# Substitutions in a minibinder against an Algoriphagus universal stress protein

The target is a universal stress protein family protein from Algoriphagus.

Target sequence: MAKTILIPTDFTVESLNLAKTALENNSNTTEKLRIILVYGQWTSSSITELLFYSKGQILEVLENEEFKCSCKMLLAKYESIIDQMSIDIFSGTNQNAFENYLEGNKVTEAYIPRNYKLKLKNRNSFNLIPFFTKSKTQLFEVNWNTVSLENSENQKNEISSLFFTHGQIAH

Starting minibinder sequence: MTERQRRVLAFIRRELGRLAPEADRPEAERILLKVLKKEPDASFKEIRPYIRAVVRLFPGDAARRNQ

Computed backbone of the complex, before any changes:
């Protein structure tokens, strides 16, 4: 039976460290994984906007080529353990809506960043993290530091030289 | 292997040679070929985002192993 993991996204390659961590933590599993990447955005209740905009059209505006390619790379690398990976919009306004979302999608665990701040792309976007932290689902906090490969930045920021990894220092 | 497939493979190897540490190239190539098998008509322009993605997303195991 597949385990369902909920992961917030901001449509950046960097935020995919959450998914990468979840996949690495489960690389020895016999259970297939369902991965849901979720973004918080309110949608208008206006009938006109509902006629012209769907969840898919919202995602088309928010996604970019490098993010989509990166998701395909994750799928390819971990294909033996991934049942499904999908991208979704959560538009609920309160904790009960989020709990219903978790139950409806059979979410069993979730990952959030400890230090990385998920970007909000427009005025209708909202921070999902408080919903995650108040939820009943099992939650994993992930920490990582971005490492610049350019010499000048590495030398100026010698406090940390982490790559795209979970807070490990790559020196 | 077709002539197009040969050209695509050569392109991938050249780009990975510029962008990825030698230790990472075999795994990066393997992942890229899996993905591009599902996109047989992709041009070199369309392949570049995949190459950048694999390098950014899976930075070297050597960096990870250096503790």
């Amino acid at each position: 039976m597949a385990k369902t993991i909920l992961i917030p996204t901001d449509f950046t390659v960097e935020s995919l460290n959450l998914a990468k961590t979840a996949l690495e933590n489960n690389s020895n599993t016999t259970e297939k994984l369902r991965i849901i990447l979720v973004y918080g955005q309110w949608t208008s209740s206006s009938i006109t906007e509902l006629l012209f905009y769907s969840k898919g059209q919202i995602l088309e505006v928010l996604e970019n080529e490098e993010f989509k390619c990166s998701c395909k790379m994750l799928l390819a690398k971990y294909e033996s353990i991934i049942d499904q990976m999908s991208i979704d919009i959560f538009s609920g306004t309160n904790q009960n809506a989020f709990e219903n979302y978790l139950e409806g999608n059979k979410v069993t665990e979730a990952y959030i960043p400890r230090n990385y701040k998920l970007k909000l792309k427009n005025r209708n976007s909202f921070n999902l993290i408080p919903f995650f932290t108040k939820s009943k689902t099992q939650l994993f906090e992930v920490n990582w530091n971005t490492v610049s490969l350019e010499n000048s930045e590495n030398q100026k920021n010698e406090i940390s030289s982490l790559f795209f990894t979970h807070g490990q220092i790559a020196h | 292997m077709t002539e197009r497939q040969r050209r695509v493979l050569a392109f991938i190897r050249r780009e990975l040679g510029r962008l990825a540490p030698e230790a990472d190239r075999p795994e990066a190539e393997r992942i890229l070929l899996k993905v591009l098998k599902k996109e047989p008509d992709a041009s070199f322009k369309e392949i570049r985002p995949y190459i950048r993605a694999v390098v950014r997303l899976f930075p070297g195991d050597a960096a990870r192993r250096n503790q």

All structures and binding effects described here are computed predictions, and none has been measured.

## Step 1: Y50I/V54N

Y50I/V54N is predicted to be strongly deleterious relative to the starting design, our first reference. In that design, binder Tyr50 on helix 3 lies against target Cys69, Lys72 and Met73 and hydrogen-bonds to Lys72, while binder Val54 also meets Met73. The variant cannot be placed reliably, so its contacts are unknown. Isoleucine lacks the ring and hydroxyl, and asparagine brings a polar amide to a nonpolar contact; either could be responsible.

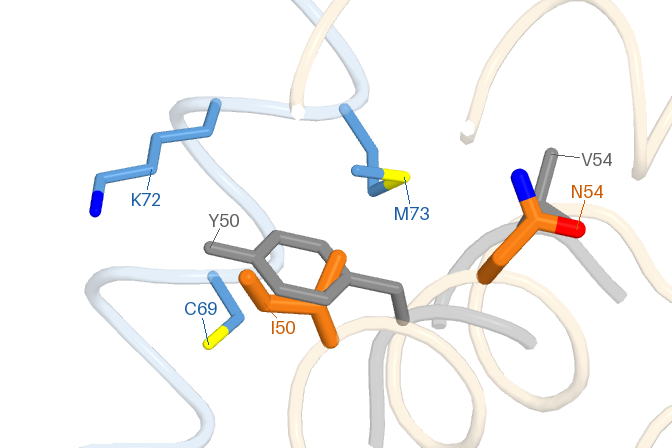
Y50I/V54N beside target Cys69, Lys72 and Met73, with old side chains in gray, new ones in orange and target residues in blue. These views use one predicted model apiece and draw its polar contacts as dashes; the text counts only contacts that most of the models share.

## Step 2: E39W/L57Y

E39W/L57Y scores far below the reference. Binder Glu39, in a loop, originally forms a salt bridge with target Lys72, and binder Leu57 on helix 3 nestles among target Val13, Ser70 and Leu74. No dependable arrangement emerges for the variant. Tryptophan cannot supply the charge, and tyrosine may be too large or polar for the leucine's site.

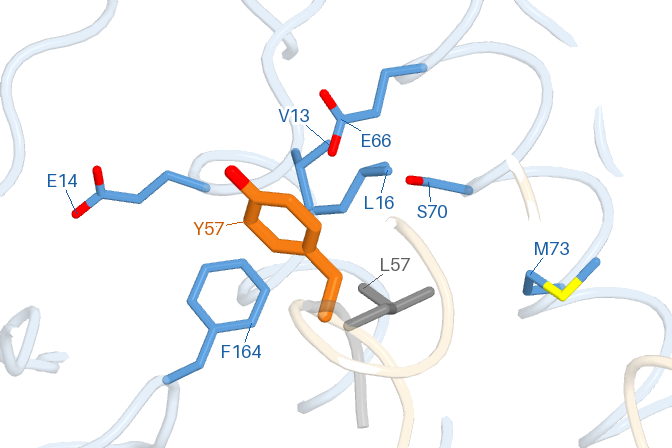
L57Y overlaid on the reference pose, near target Val13, Leu16, Ser70 and Met73.

## Step 3: K34Y/A53G/R64N

K34Y/A53G/R64N is predicted to weaken binding greatly, and its docking is uncertain. In the reference, binder Lys34 on helix 2 pairs with target Glu79 and hydrogen-bonds to the backbone of target Ala76. Binder Ala53 rests against target Cys69 and Ser70, so glycine removes a contacting methyl group and may loosen helix 3. Any relief from removing the charge of binder Arg64 near target Lys20 appears to be outweighed.

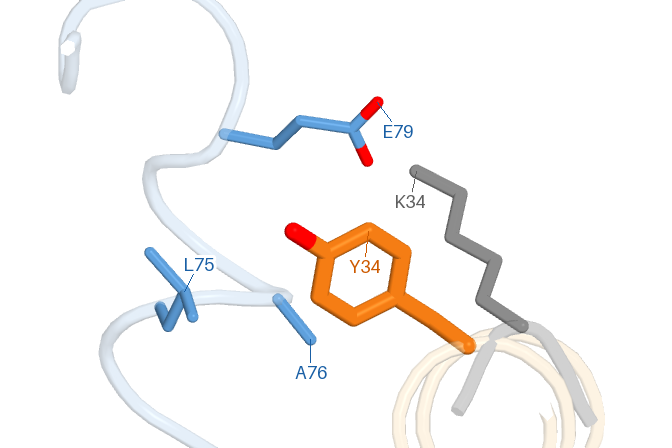
K34Y with target Leu75, Ala76 and Glu79.

## Step 4: L57F/F58Y

With L57F/F58Y, the design comes out far behind in the prediction. Binder Phe58, just past helix 3, normally sits against target Lys20, Met73, Leu74 and Lys77, sharing Leu74 with binder Leu57. The variant has no trustworthy pose. A ring at position 57 could crowd this patch, and a hydroxyl at 58 could be costly to bury.

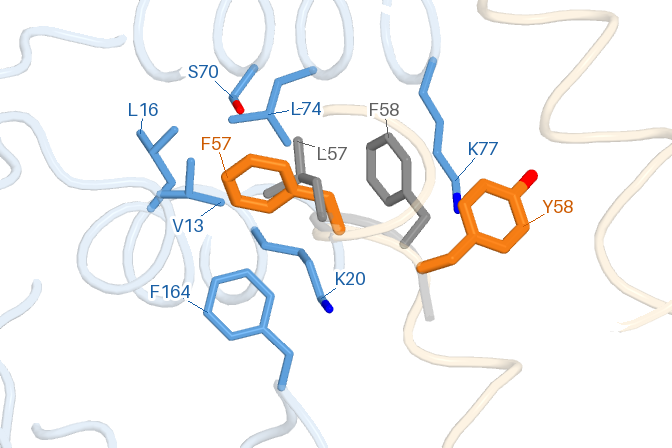
L57F/F58Y overlaid on the reference pose, near target Val13, Lys20, Leu74 and Lys77.

## Step 5: A63L/Q67D

A63L/Q67D is predicted to be deleterious, leaving the starting design as the reference. Binder position 63 lies in helix 4 and position 67 ends the chain. Neither holds a lasting contact with the target before or after substitution, so the contacts do not explain the result.

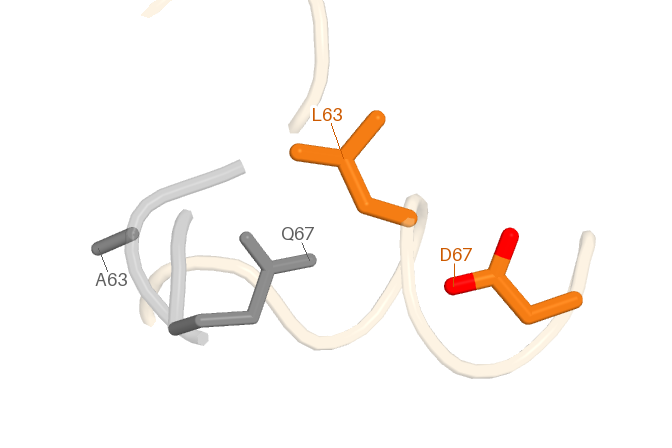
A63L/Q67D with the old binder overlaid on the new pose and no target residue close enough to draw.

## Step 6: L19E/L57I

L19E/L57I is predicted to strengthen binding, and both substitutions enter the reference. Binder Ile57 retains the leucine's contacts with target Ser70 and Leu74 and its backbone hydrogen bond to Lys20, but leaves Val13 to lean on Leu16 and Lys20. As the pose shifts, binder Val35 parts from target Lys72, and binder Phe58 from target Lys20.

Isoleucine branches closer to the backbone, which may suit this nonpolar surface. Binder position 19 on helix 1 makes no stable target contact, although an indirect contribution cannot be excluded.

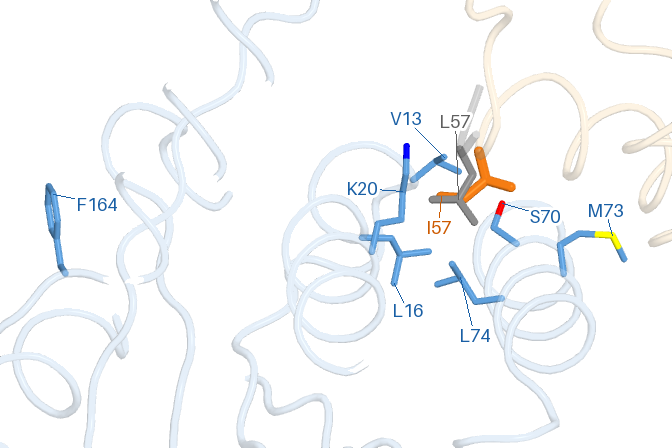
L57I among target Val13, Leu16, Lys20, Ser70 and Leu74.

## Step 7: R6K/P49K

R6K/P49K scores far above the reference and replaces it. Binder position 6 stays off the interface, and Lys49 on helix 3 contacts target Glu65 as the proline did. The binder moves, gaining salt bridges from its Glu27 to target Lys77 and from its Lys38 to target Glu79. Binder Val35 returns to target Lys72, while binder Ala53 leaves target Ser70.

Proline cannot donate a helical backbone hydrogen bond, so replacing it may let helix 3 settle more favorably. This is an inference, since the substitutions arrive together.

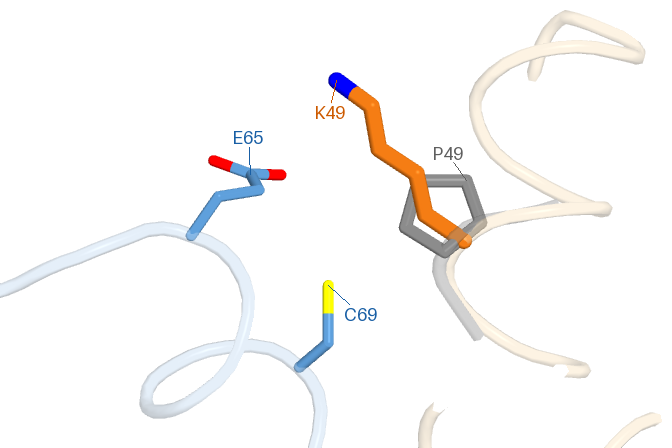
P49K near target Glu65 and Cys69, with the old binder overlaid on the new pose.

## Step 8: I12L/A28Y/L33R

I12L/A28Y/L33R comes out ahead in the prediction, and all three are carried forward. None of these positions, on binder helices 1 and 2, steadily touches the target in either form. In the adjusted pose, binder Leu32 and Ile57 gain contact with target Met73. The binder gives up the Lys34 hydrogen bond to target Ala76, the Val35 contact with target Lys72 and the Lys38 bridge to target Glu79. Repacking within the binder may improve the nonpolar fit around Met73.

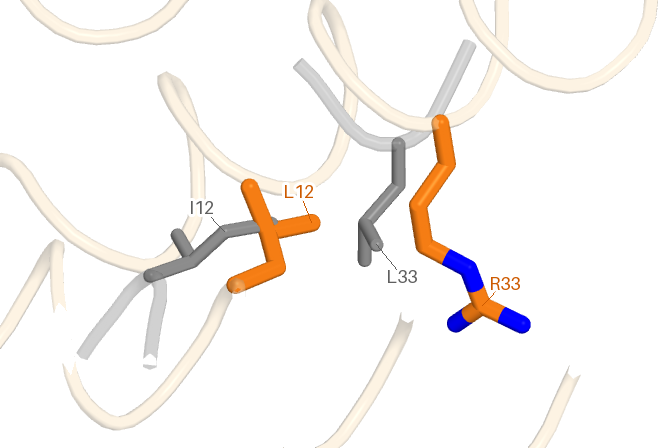
I12L/L33R, with no target residue near enough to be shown.

## Step 9: V54W/R64K

V54W/R64K is predicted to weaken binding sharply and is not kept. Binder Trp54 touches target Met73, as valine did, and extends to Lys77. However, the pose changes: binder Ile57 and Phe58 both lose Met73, and binder Ile31 replaces Lys34 against target Ala76. Binder position 64 has no persistent contact either way. The bulky indole plausibly displaces its neighbors from the methionine.

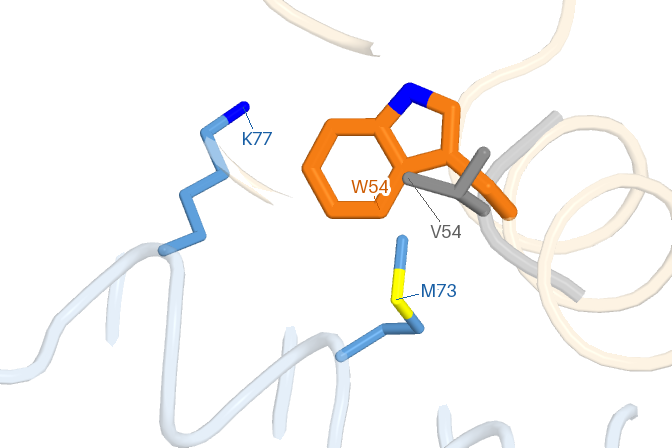
V54W beside target Met73 and Lys77, with the old binder overlaid on the new pose.

## Step 10: I31L/L32W/R56I

The prediction puts I31L/L32W/R56I far behind. In the reference, binder Ile31 and Leu32 on helix 2 cover target Met73, with Ile31 also reaching Lys77. Binder Arg56 on helix 3 lies along target Val13 and pairs with Glu66. The variant's placement is too uncertain to read, but isoleucine cannot form that salt bridge, and tryptophan may overcrowd Met73.

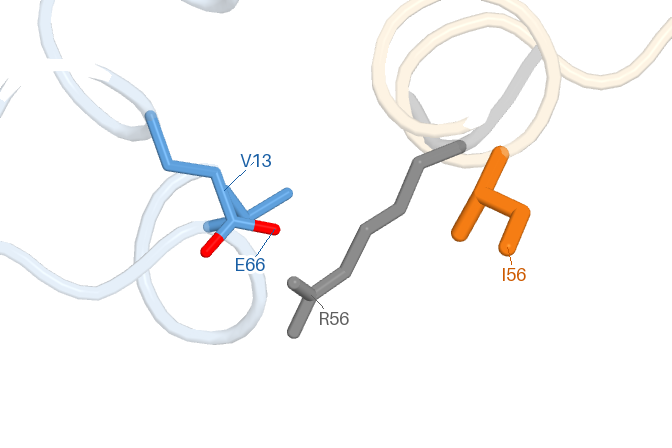
R56I overlaid on the reference pose, with target Val13 and Glu66.

## Step 11: I31V/K49R/A53L

I31V/K49R/A53L is predicted to be highly deleterious. Binder Val31 preserves the contacts with target Met73 and Lys77, whereas binder Arg49 only grazes target Glu65. Binder Leu53 meets target Glu66 in place of Cys69. In the shifted pose, binder Tyr50, Ile57 and Phe58 lose their packing against target Lys72, Leu74 and Tyr78, respectively. One reading is that leucine pries helix 3 out of position.

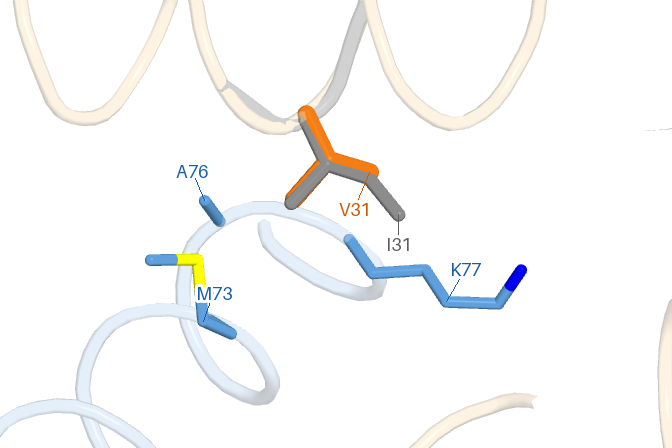
I31V near target Met73, Ala76 and Lys77, with the old binder overlaid on the new pose.

## Step 12: K6R/E46M/K49L

K6R/E46M/K49L is predicted to be neutral, so the reference stands. Binder position 6 remains off the interface, Met46 picks up faint contact with target Glu65 and Cys69, and binder Leu49 takes over the contact with Glu65. Binder Lys34 regains its hydrogen bond to target Ala76. Position 49 apparently does not need a positive charge, consistent with proline removal mattering in step 7.

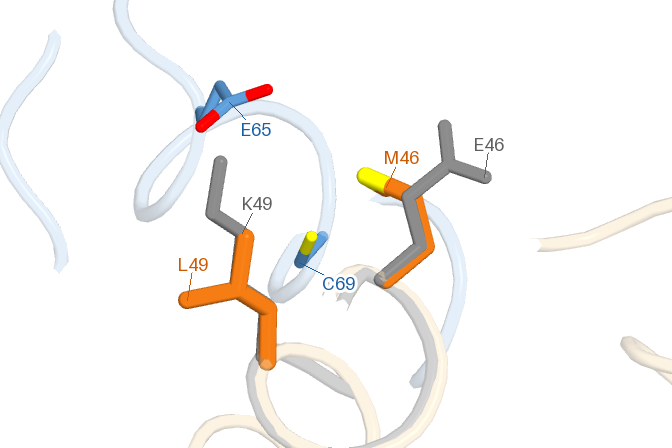
E46M/K49L beside target Glu65 and Cys69, with the old binder overlaid on the new pose.

## Step 13: K34T/E39D

K34T/E39D scores about level with the reference and is not adopted. Binder Thr34 still touches target Ala76 but loses the lysine's salt bridge with Glu79. The shorter binder Asp39 no longer pairs with target Lys72. These bridges therefore seem dispensable, perhaps because water solvates the separated charges nearly as well.

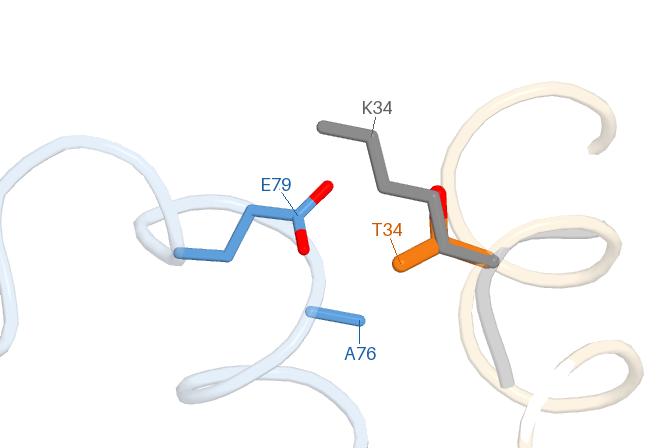
K34T near target Ala76 and Glu79, with the old binder overlaid on the new pose.

## Step 14: I31E/E39I/R64I

For I31E/E39I/R64I, predicted binding is much weaker, and no reliable complex emerges. Binder Arg64 has no lasting target contact in the reference, and step 13 suggests that the Glu39 bridge can be spared. Suspicion thus falls on binder Glu31, which puts a charge where isoleucine covered target Met73, even though target Lys77 is nearby. That substitution is not tested alone.

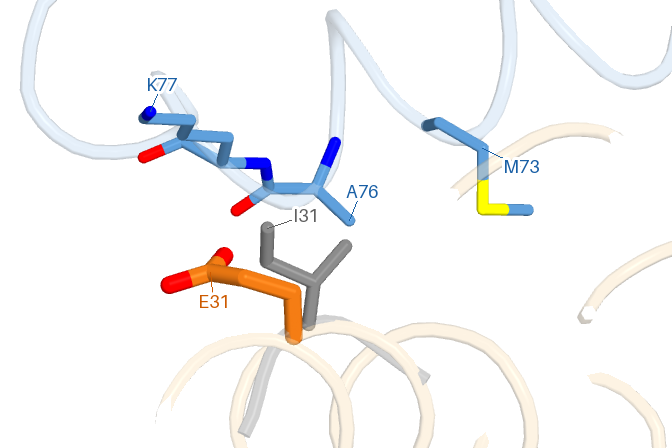
I31E overlaid on the reference pose, beside target Met73, Ala76 and Lys77.

## Step 15: K38N/R56K

K38N/R56K leaves predicted binding essentially unchanged, and the reference is retained. Binder Asn38, on helix 2, gives up only a glancing contact with target Glu79. Binder Lys56 maintains the contact with target Val13 and the salt bridge with Glu66, and also lies against that glutamate. Either long, positively charged side chain appears to serve here.

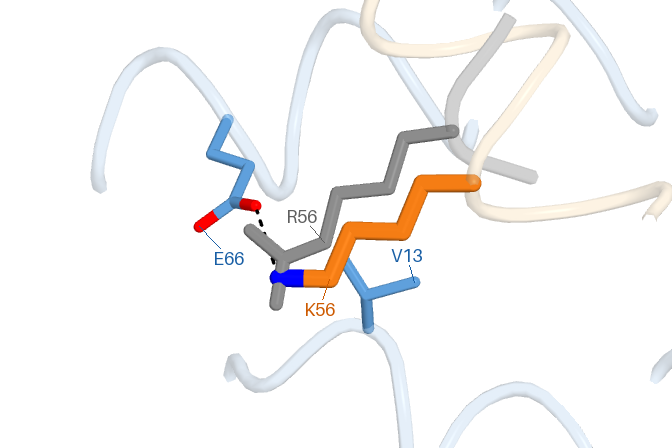
R56K with target Val13 and Glu66.

## Step 16: A53V/F58Y

A53V/F58Y scores far below the reference. Binder Val53 still meets target Cys69. Binder Tyr58 keeps target Met73, Leu74 and Lys77 but trades Lys20 and Tyr78 for Phe164. The binder shifts, and its Tyr50 loses packing against target Lys72, its Arg56 leaves Val13, and its Ile57 loses the hydrogen bond to Lys20. New contacts, including a salt bridge from binder Lys49 to target Glu65, do not compensate. Added bulk at either position may unseat the helix.

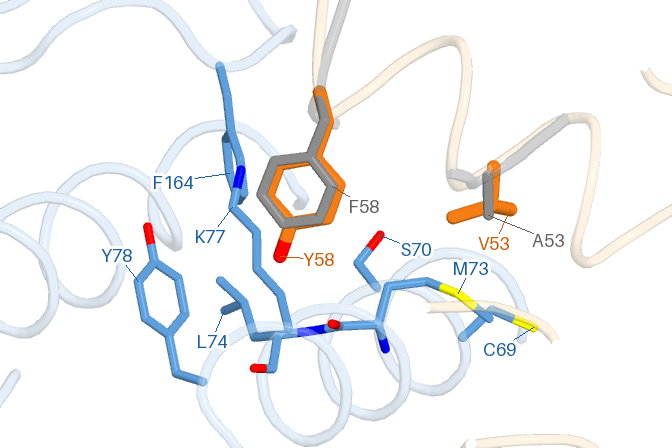
A53V/F58Y near target Cys69, Met73, Leu74, Lys77 and Phe164, with the old binder overlaid on the new pose.

## Step 17: I31L/R56Q/F58H

I31L/R56Q/F58H comes out far behind in the prediction. Binder Leu31 exchanges target Met73 for Ala76. Binder Gln56 loses target Val13 and offers Glu66 a hydrogen bond instead of a salt bridge. Binder His58 hydrogen-bonds to the backbone of target Met73, but its packing shrinks to Leu74 and Lys77. The new polar bonds seem a poor exchange for nonpolar coverage and a charge pair.

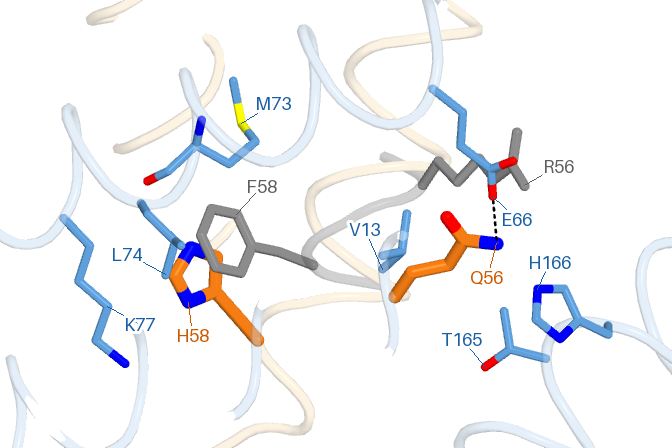
R56Q/F58H with target Val13, Glu66, Met73, Leu74 and Lys77.

## Step 18: E39D/A53L/Q67E

E39D/A53L/Q67E is predicted to be strongly deleterious. Binder Leu53 spreads beyond target Cys69 to Glu66, Ser70 and Met73. Yet binder Tyr50 loses both its packing and its hydrogen bond with target Lys72, and binder Ile57 leaves target Leu74. E39D again removes a bridge that seemed dispensable in step 13, and binder position 67 stays off the interface. Leucine is thus the likeliest cause, gaining contacts at its neighbors' expense.

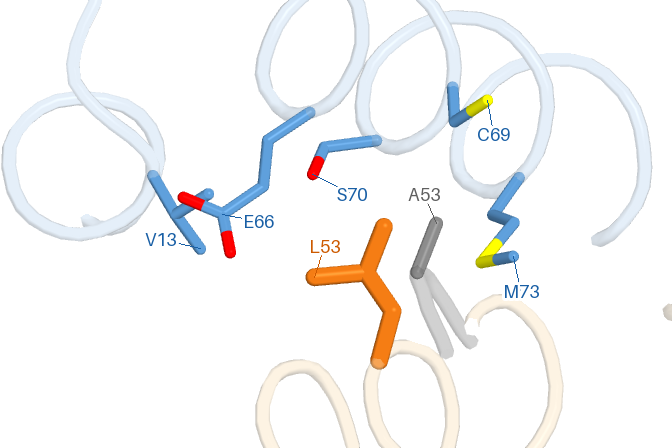
A53L among target Glu66, Cys69, Ser70 and Met73.

## The final design

The best design is the reference from step 8, which carries R6K/I12L/L19E/A28Y/L33R/P49K/L57I. It scores far above the starting design, and its interface is predicted with confidence.

Final sequence: MTERQKRVLAFLRRELGREAPEADRPEYERILRKVLKKEPDASFKEIRKYIRAVVRIFPGDAARRNQ

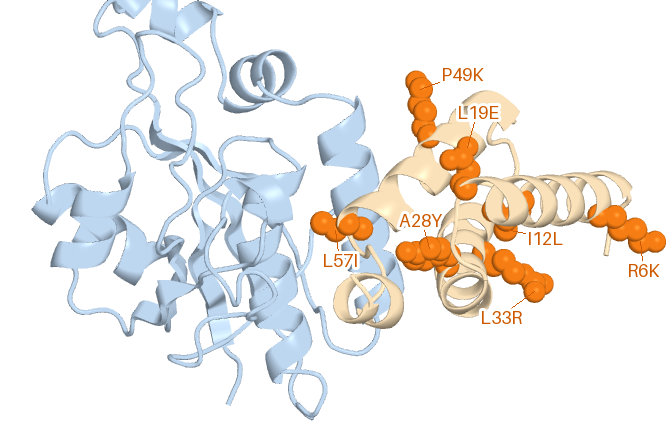
The final complex, with the target in pale blue, the binder in pale orange and side chains that differ from the start as orange spheres.

## What this target wants from a binder

The predictions favor a closely fitted nonpolar surface around target Met73, supplied by binder Ile31, Leu32, Val35, Tyr50, Val54, Ile57 and Phe58. The favored design uses medium aliphatic side chains at 31, 32, 35, 54 and 57. Its tyrosine at 50 adds a hydrogen bond to target Lys72, and its phenylalanine at 58 extends over target Leu74, Lys77 and Tyr78.

Alanine is favored at binder position 53, where every variant with a larger residue disturbs Tyr50. Position 56 suits arginine or lysine opposite target Glu66, and position 49 accepts lysine or leucine in place of proline. The salt bridges from binder positions 34 and 39 appear optional.

Because substitutions come in groups, the cautions are inferences. The predictions disfavor glycine or extra bulk at 53, aromatic rings at 32, 54 and 57, and polar groups at 31, 54 and 58. Above all, they favor side chains that fit around target Met73 without displacing their neighbors.